# Designing a minibinder against a DUF4186 domain-containing protein

The target is a DUF4186 domain-containing protein from Gammaproteobacteria.

Target sequence: MELGSQLAILFQKLSQSKFRSSIKLSEKDYSYLKLKGKSVIAKHATEFISQRLAPAHPVNDGKQTPWKGHPVFVAQHATATCCRSCLLKWHNIPKGFELTSPQQQYIVRVIMLWLNQEKFEIRKSVSKNLSLL

Starting binder: DNKELIKFFIKMAIHFLQNEGIDKDDYEDFADFLQSILAEIEEDEDDEGLSENEIKILAQVMEFAREKFKKENPEAYELLMRYLKSR

Computed backbone of the complex, before any changes:
Amino acid sequence: MELGSQLAILFQKLSQSKFRSSIKLSEKDYSYLKLKGKSVIAKHATEFISQRLAPAHPVNDGKQTPWKGHPVFVAQHATATCCRSCLLKWHNIPKGFELTSPQQQYIVRVIMLWLNQEKFEIRKSVSKNLSLL
Amino acid sequence: DNKELIKFFIKMAIHFLQNEGIDKDDYEDFADFLQSILAEIEEDEDDEGLSENEIKILAQVMEFAREKFKKENPEAYELLMRYLKSR
Repeated sequence: MELGSQLAILFQKLSQSKFRSSIKLSEKDYSYLKLKGKSVIAKHATEFISQRLAPAHPVNDGKQTPWKGHPVFVAQHATATCCRSCLLKWHNIPKGFELTSPQQQYIVRVIMLWLNQEKFEIRKSVSKNLSLL
Repeated sequence: DNKELIKFFIKMAIHFLQNEGIDKDDYEDFADFLQSILAEIEEDEDDEGLSENEIKILAQVMEFAREKFKKENPEAYELLMRYLKSR
């Protein structure tokens, strides 16, 4: 299967997931993304993936990816690239082996694709959900 | 205190989600999330509380299990609602 078709299927599945599709950039994360630009953010993603996710047995399996503090972290949760168990379930990447360079590049590409599609107006949805409580 | 109440809710929510017939992929993602929240509370290492996304996901969990949880544990339900509203 071609990579483009694989990514289209992935993003369709993510859009149908109640858990994954609910995850949005905060206003702060969106502003940071716009301030730094795609090139710098892609470099950050590459560094985070190589340092935090690529080892065969990452140091903090249960808390590998924070939920706030950088737009890449949010994208990782939204695309299921946030931990090795998610990589297995959603991306068919086995656990127990260091990620290869092509696997790391794929993960960064998925993250950057999600970030390129994200928009600011999501704040209203968060406020609406809180009021339903 | 509030930590023990939140831990109790999280454990009950995992149980309710398992029994509600929710799509398996979503159940697994919500359950993994709830387990991670439980681990953070038990470690007592929260730096500034839950992010907006975490609060939103907890609100979704509450919606799935609300009537059953409210009926079975009304006092715990009300305390949790106050906690989520204050965060």

All structures and effects here come from comparing computed predictions, not from measurements.

## Helix 2 and the surrounding surface

Problem: Round 1 combines D26T, D47E and I57V. The binder's Asp26 hydrogen-bonds to target Ser17 and the backbone of target Lys18 and Phe19, its Ile57 rests against target Phe19 and Trp67, and its loop residue Asp47 has no stable partner. Is predicted binding preserved, improved, or reduced?

Solution: Greatly reduced, so the starting design remains the current lead. Binder Thr26 and Glu47 make no lasting contact, and Val57 keeps target Phe19 but loses Trp67. Lost hydrogen bonds and thinner hydrophobic packing may both contribute.

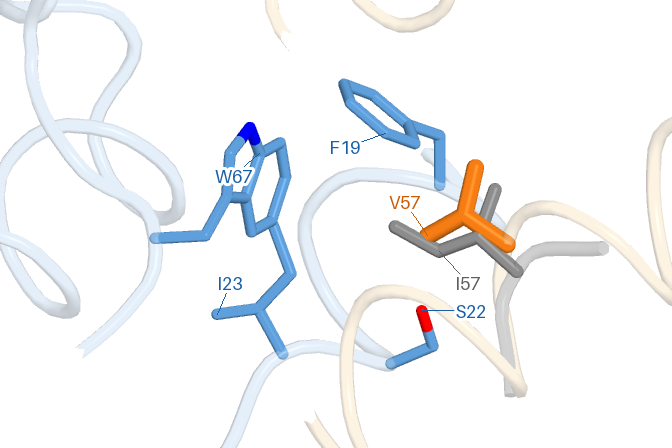
I57V beside target Phe19, Ser22, Ile23 and Trp67, with the old side chain gray, the new one orange and target residues blue. The close-ups each come from a single predicted structure, whose polar contacts are dashed; the description keeps to bonds found in a majority of the models.

Problem: Binder Glu43, on helix 2, forms a salt bridge with target Lys63. How is modelled binding affected by E43M in round 2?

Solution: It isn't, really, and the lead stands. Uncharged methionine gives up the bridge and finds no new partner, suggesting that this pairing adds little.

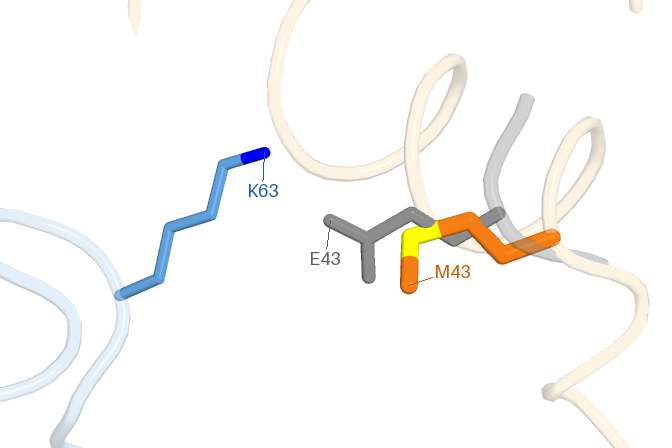
E43M with target Lys63.

Problem: Round 3 makes F33Y, E45L and L84E. Binder Phe33 lies against target Phe19 and Trp67, while binder Glu45 and Leu84 have no regular contact. Is this variant predicted to bind more tightly than the current lead?

Solution: No; predicted binding is far weaker. The variant cannot be placed reliably on the target, so contacts offer no explanation. A hydroxyl may fit poorly among the aromatic rings, or the other substitutions may disturb the binder's fold.

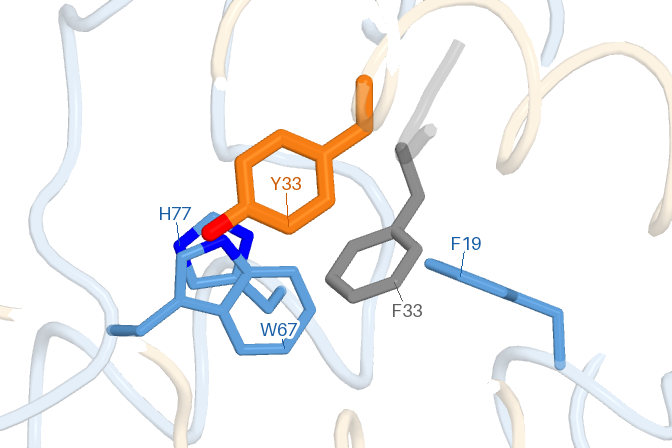
F33Y overlaid on the current lead's pose, with target Phe19, Trp67 and His77.

Problem: Binder Lys85, on helix 4, has no consistent hold on the target. Is computed binding preserved, improved, or reduced following K85R in round 4?

Solution: Preserved, and the substitution is not kept. The arginine hydrogen-bonds to the backbone of target Ser131, but a bond so near the chain's end may be too mobile to matter.

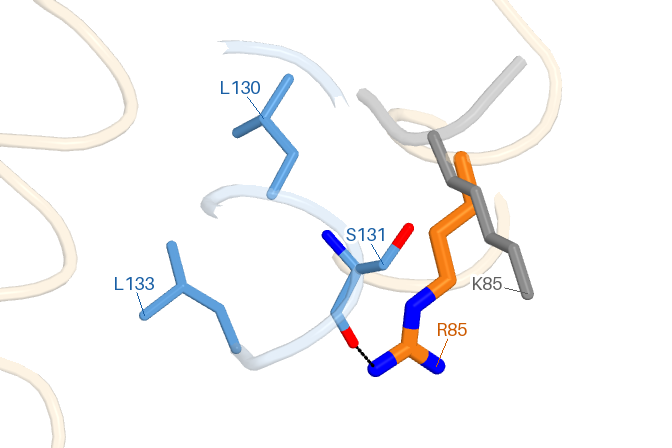
K85R with target Leu130, Ser131 and Leu133.

## The acidic stretch of helix 2

Problem: Binder Asp29 touches target Phe19 and forms salt bridges with target Arg20 and Lys89. How does D29Q affect predicted binding in round 5?

Solution: Negatively. The glutamine hydrogen-bonds to target Ser17 and Arg20 and meets Phe19 and Trp90, but both bridges disappear, and binder Asp25 lets go of target Lys89. A neutral amide seems a poor replacement for a carboxylate between two positive side chains.

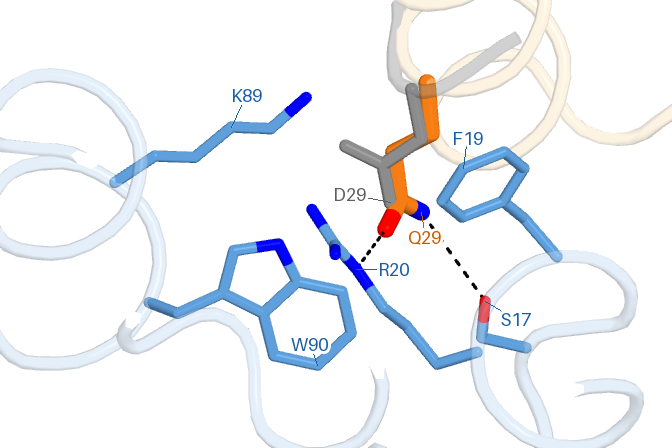
D29Q with target Ser17, Phe19, Arg20, Lys89 and Trp90.

Problem: Round 6 tries E28D, shortening a binder side chain that pairs with target Lys89. Is the variant expected to bind more tightly than the current lead?

Solution: No, predicted binding is essentially unchanged, and glutamate stays. Aspartate makes the same salt bridge, so either length appears to serve.

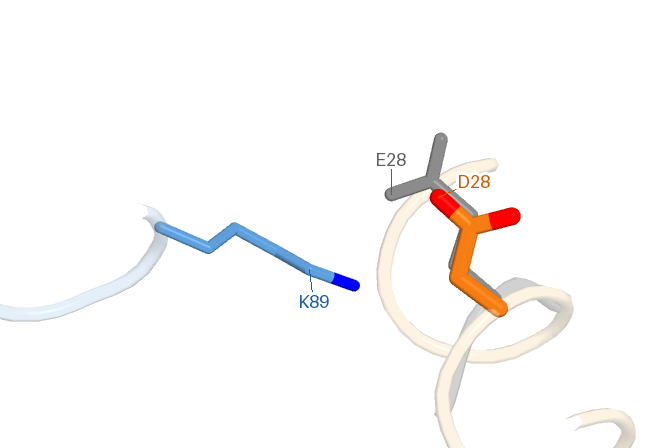
E28D with target Lys89.

Problem: Round 7 brings F30L, E52M and E63L. Binder Phe30 leans on target Lys18 and Phe19. On the binder's helix 3, Glu52 grazes target Ser26 and Glu63 has no stable partner. Is modelled binding preserved, improved, or reduced?

Solution: Sharply reduced. Binder Leu30 keeps only target Phe19, Met52 settles against target Ser26 and Val126, and Leu63 brushes target Leu133. New polar links also form elsewhere, so contacts alone do not explain the drop. Removing an aromatic ring, or two negative charges near a basic surface, could be responsible.

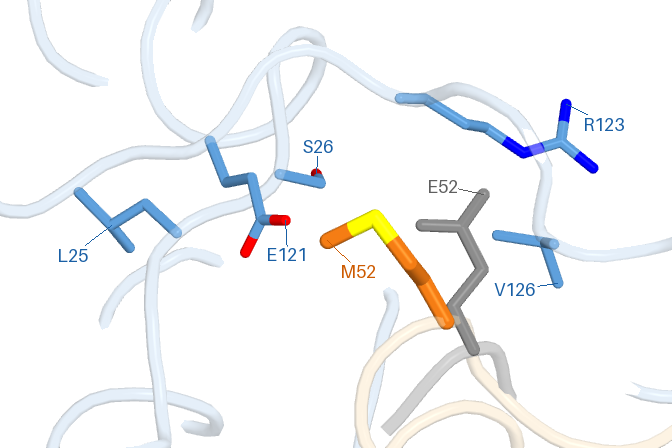
E52M with target Leu25, Ser26, Glu121, Arg123 and Val126.

Problem: Round 8 makes D26L alone, at the binder aspartate that hydrogen-bonds to target Ser17 and the Lys18 and Phe19 backbone. How is computed binding affected?

Solution: Negatively. Leucine only skims target Lys18 and Phe19, and a new salt bridge from binder Asp25 to target Lys89 does not compensate. Backbone amides at the start of a helix need hydrogen-bond acceptors, so the aspartate probably caps this target helix as leucine cannot.

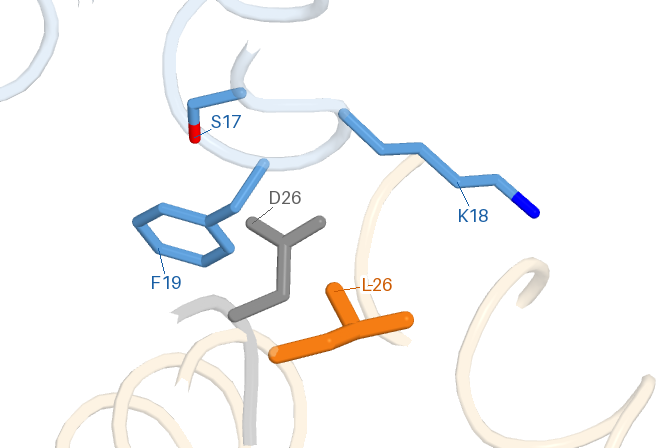
D26L with target Ser17, Lys18 and Phe19.

Problem: Round 9 joins E28D, D29I and A39Q. Binder Glu28 and Asp29 both pair with target Lys89, Asp29 also engages target Arg20 and Phe19, and binder Ala39 makes no lasting contact. Does the variant bind more tightly in the prediction?

Solution: No; modelled binding is much weaker, and no dependable arrangement of the complex emerges. E28D is tolerated alone, while removing the charge at binder position 29 is costly in round 5. That makes D29I the likeliest cause, though it is not isolated here.

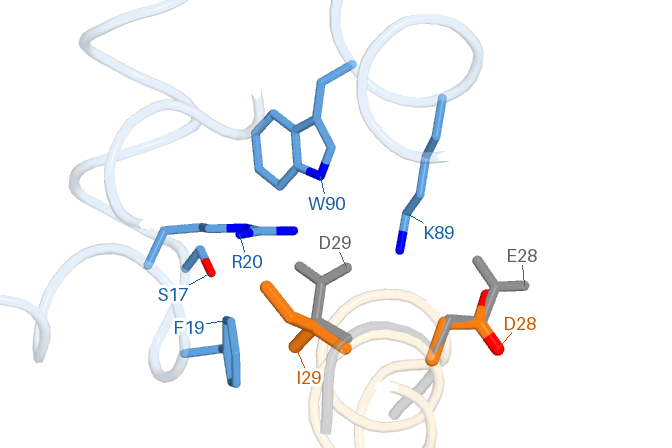
D29I and E28D overlaid on the current lead's pose, with target Phe19, Arg20 and Lys89.

Problem: Round 10 combines D26E, E52D and L80F. Binder Asp26 bonds to target Ser17 and the adjoining backbone, Glu52 lightly touches target Ser26, and Leu80, on helix 4, has no regular partner. Is predicted binding preserved, improved, or reduced?

Solution: Improved, and all three substitutions enter the current lead. Binder Glu26 retains the aspartate's hydrogen bonds, while Asp52 and Phe80 make no stable target contact. A longer acid may cap the target helix more comfortably, but the contacts do not reveal which substitution helps.

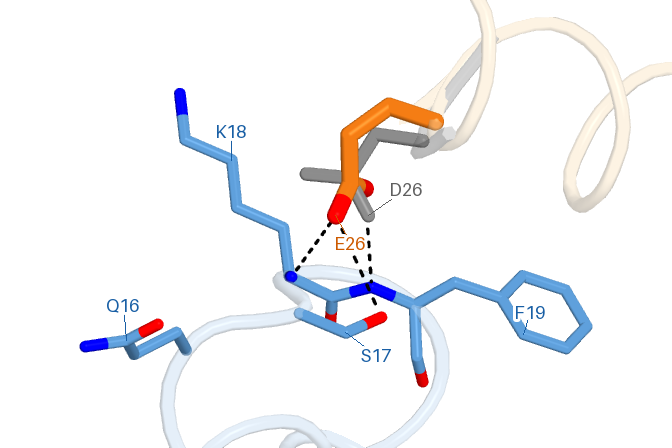
D26E with target Gln16, Ser17, Lys18 and Phe19.

Problem: In the current lead, binder Phe30 touches only target Phe19. How does F30Y affect modelled binding in round 11?

Solution: Positively, and it is carried forward. The tyrosine still lies against target Phe19. Elsewhere, binder Asp52 gains a salt bridge with target Arg123, and binder Gln60 takes over from Glu26 in packing against target Lys18. The hydroxyl shows no bond to the target, so the benefit may come from a subtle resettling of the interface.

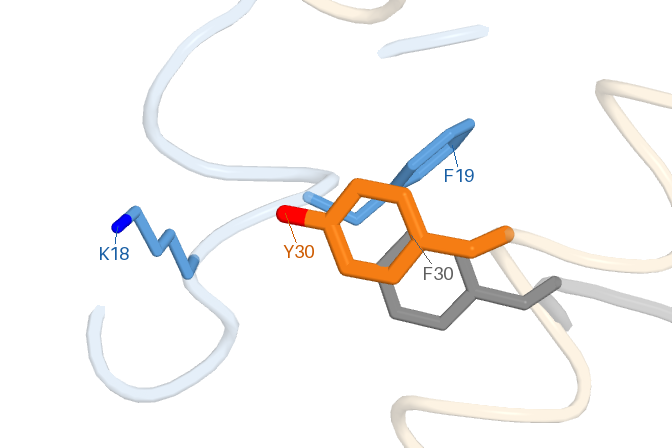
F30Y with target Lys18 and Phe19.

## Helices 3 and 4 and the interface rim

Problem: Binder Met81, on helix 4, now rests on target Leu130. Is round 12's M81K variant predicted to bind more tightly than the current lead?

Solution: No, predicted binding is about the same, and methionine stays. The lysine finds no partner, and binder Arg66 and Lys85 lose their packing against target Leu133 and Ser127, respectively. These contacts near the target's C-terminus seem dispensable.

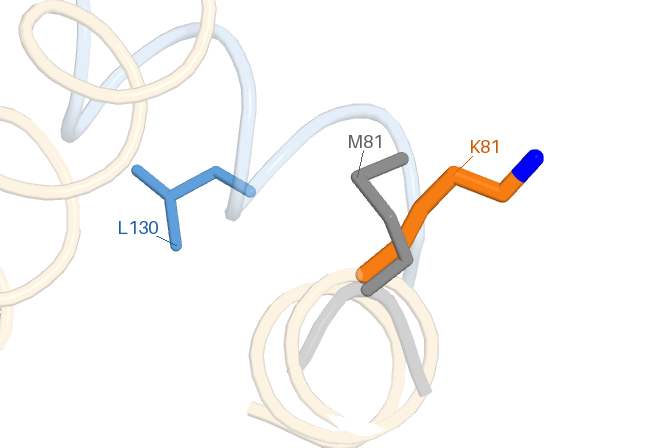
M81K with target Leu130.

Problem: Binder Ser36, on helix 2, makes no consistent contact. Is computed binding preserved, improved, or reduced following S36N in round 13?

Solution: Preserved, leaving the lead as it is. The asparagine reaches target Lys63, which also gains a salt bridge with binder Asp32. As in round 2, this lysine appears to offer little, perhaps because water competes well for it.

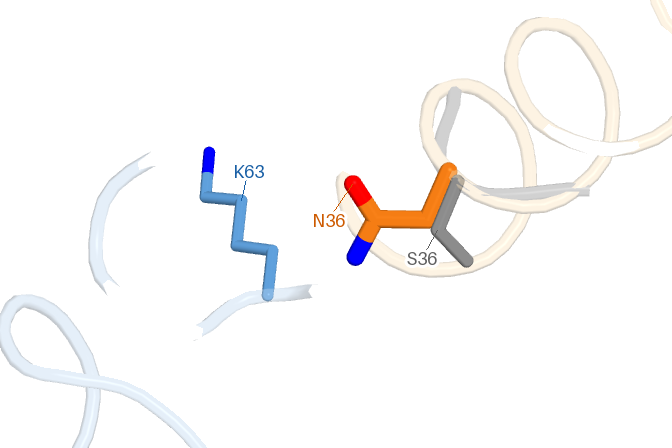
S36N with target Lys63.

Problem: Round 14 makes E28D, I57T and M81N. The binder's Glu28 pairs with target Lys89, its Ile57 spans target Phe19 and Trp67, and its Met81 meets target Leu130. How is predicted binding affected?

Solution: Very negatively. The binder shifts: its Thr57 keeps only target Phe19, Asp28 scarcely reaches target Lys89, and Asn81 has no partner. Other packing against target Trp67 and Lys18 also disappears. Since E28D and another polar residue at position 81 are each tolerated alone, suspicion falls on the smaller, more polar threonine, without proof.

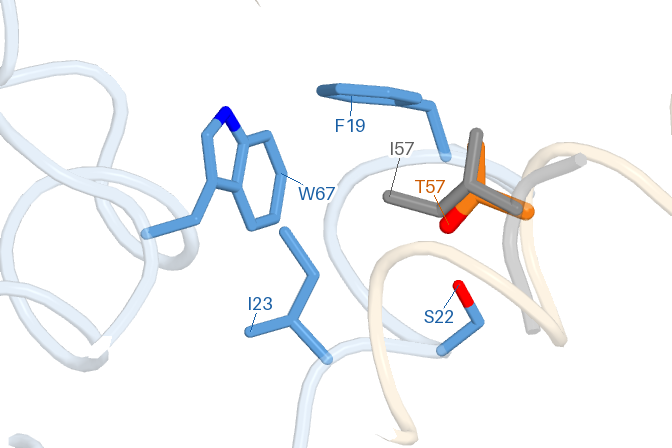
I57T with target Phe19, Ser22, Ile23 and Trp67.

Problem: Binder Ile55, on helix 3, sits against target Val126. Is round 15's I55V variant expected to bind more tightly than the current lead?

Solution: No, modelled binding hardly changes, and isoleucine stays. The shorter valine loses that contact, and some packing against target Leu130 and Leu133 goes too, again suggesting that this edge bears little load.

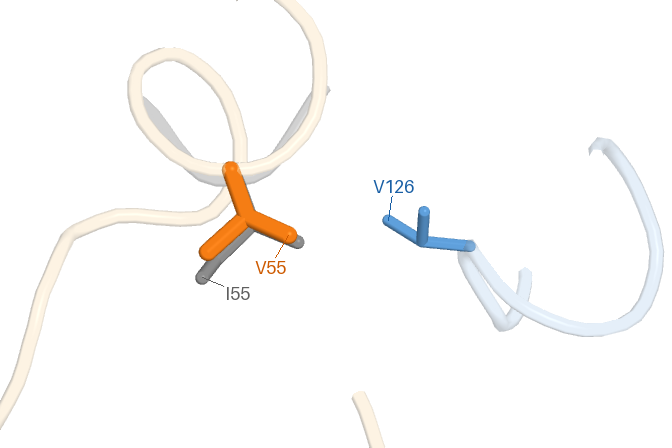
I55V with target Val126.

Problem: Round 16 combines G49A, K56A and L84F. The backbone of binder loop residue Gly49 bonds to target Lys68, binder Lys56 bonds to target Ser22's backbone and pairs with target Glu121, and binder Leu84 touches target Leu130. Is predicted binding preserved, improved, or reduced?

Solution: Reduced, so none is kept. Binder Ala49 and Phe84 maintain their predecessors' contacts, but Ala56 merely brushes target Arg123. The binder moves, and its Asp52 loses the salt bridge to that arginine. Losing the lysine's polar links is a plausible cause, although the other substitutions may contribute.

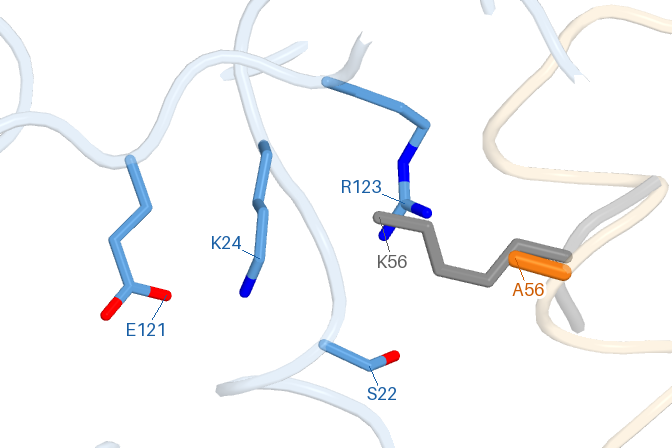
K56A with target Ser22, Lys24, Glu121 and Arg123.

## The whole interface

The best design comes from round 11. It carries D26E, F30Y, E52D and L80F, and is predicted to bind far better than the start.

Final binder: DNKELIKFFIKMAIHFLQNEGIDKDEYEDYADFLQSILAEIEEDEDDEGLSDNEIKILAQVMEFAREKFKKENPEAYELFMRYLKSR

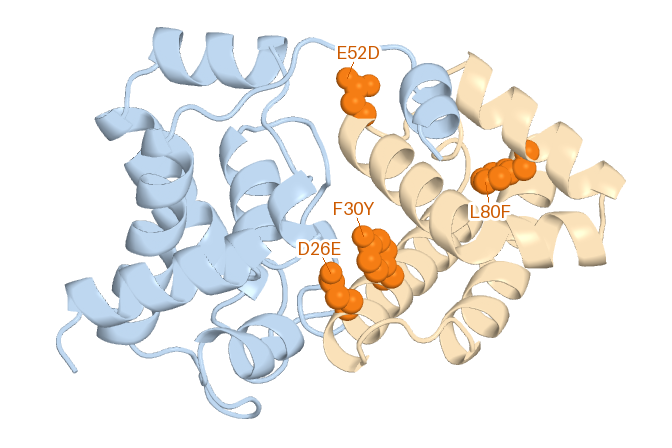
The final complex, with the target pale blue, the binder pale orange and side chains that differ from the start as orange spheres.

The predictions favor acidic side chains on binder helix 2: aspartate or glutamate at position 26 for target Ser17 and the neighboring backbone, and aspartate at 29 between target Arg20 and Lys89. Either acid serves at binder position 28.

They also favor covering target Phe19 and Trp67 with large side chains. Tyrosine outperforms phenylalanine at binder position 30. Binder Phe33 and Ile57 appear worth keeping, as does Lys56 with its polar links, though that evidence comes from combined substitutions.

Contacts with target Lys63 or the stretch from Val126 to Leu133 make little predicted difference. The changes to avoid are uncharged residues at binder positions 26 and 29 and, less certainly, smaller side chains at 30, 56 and 57 or a hydroxyl at 33.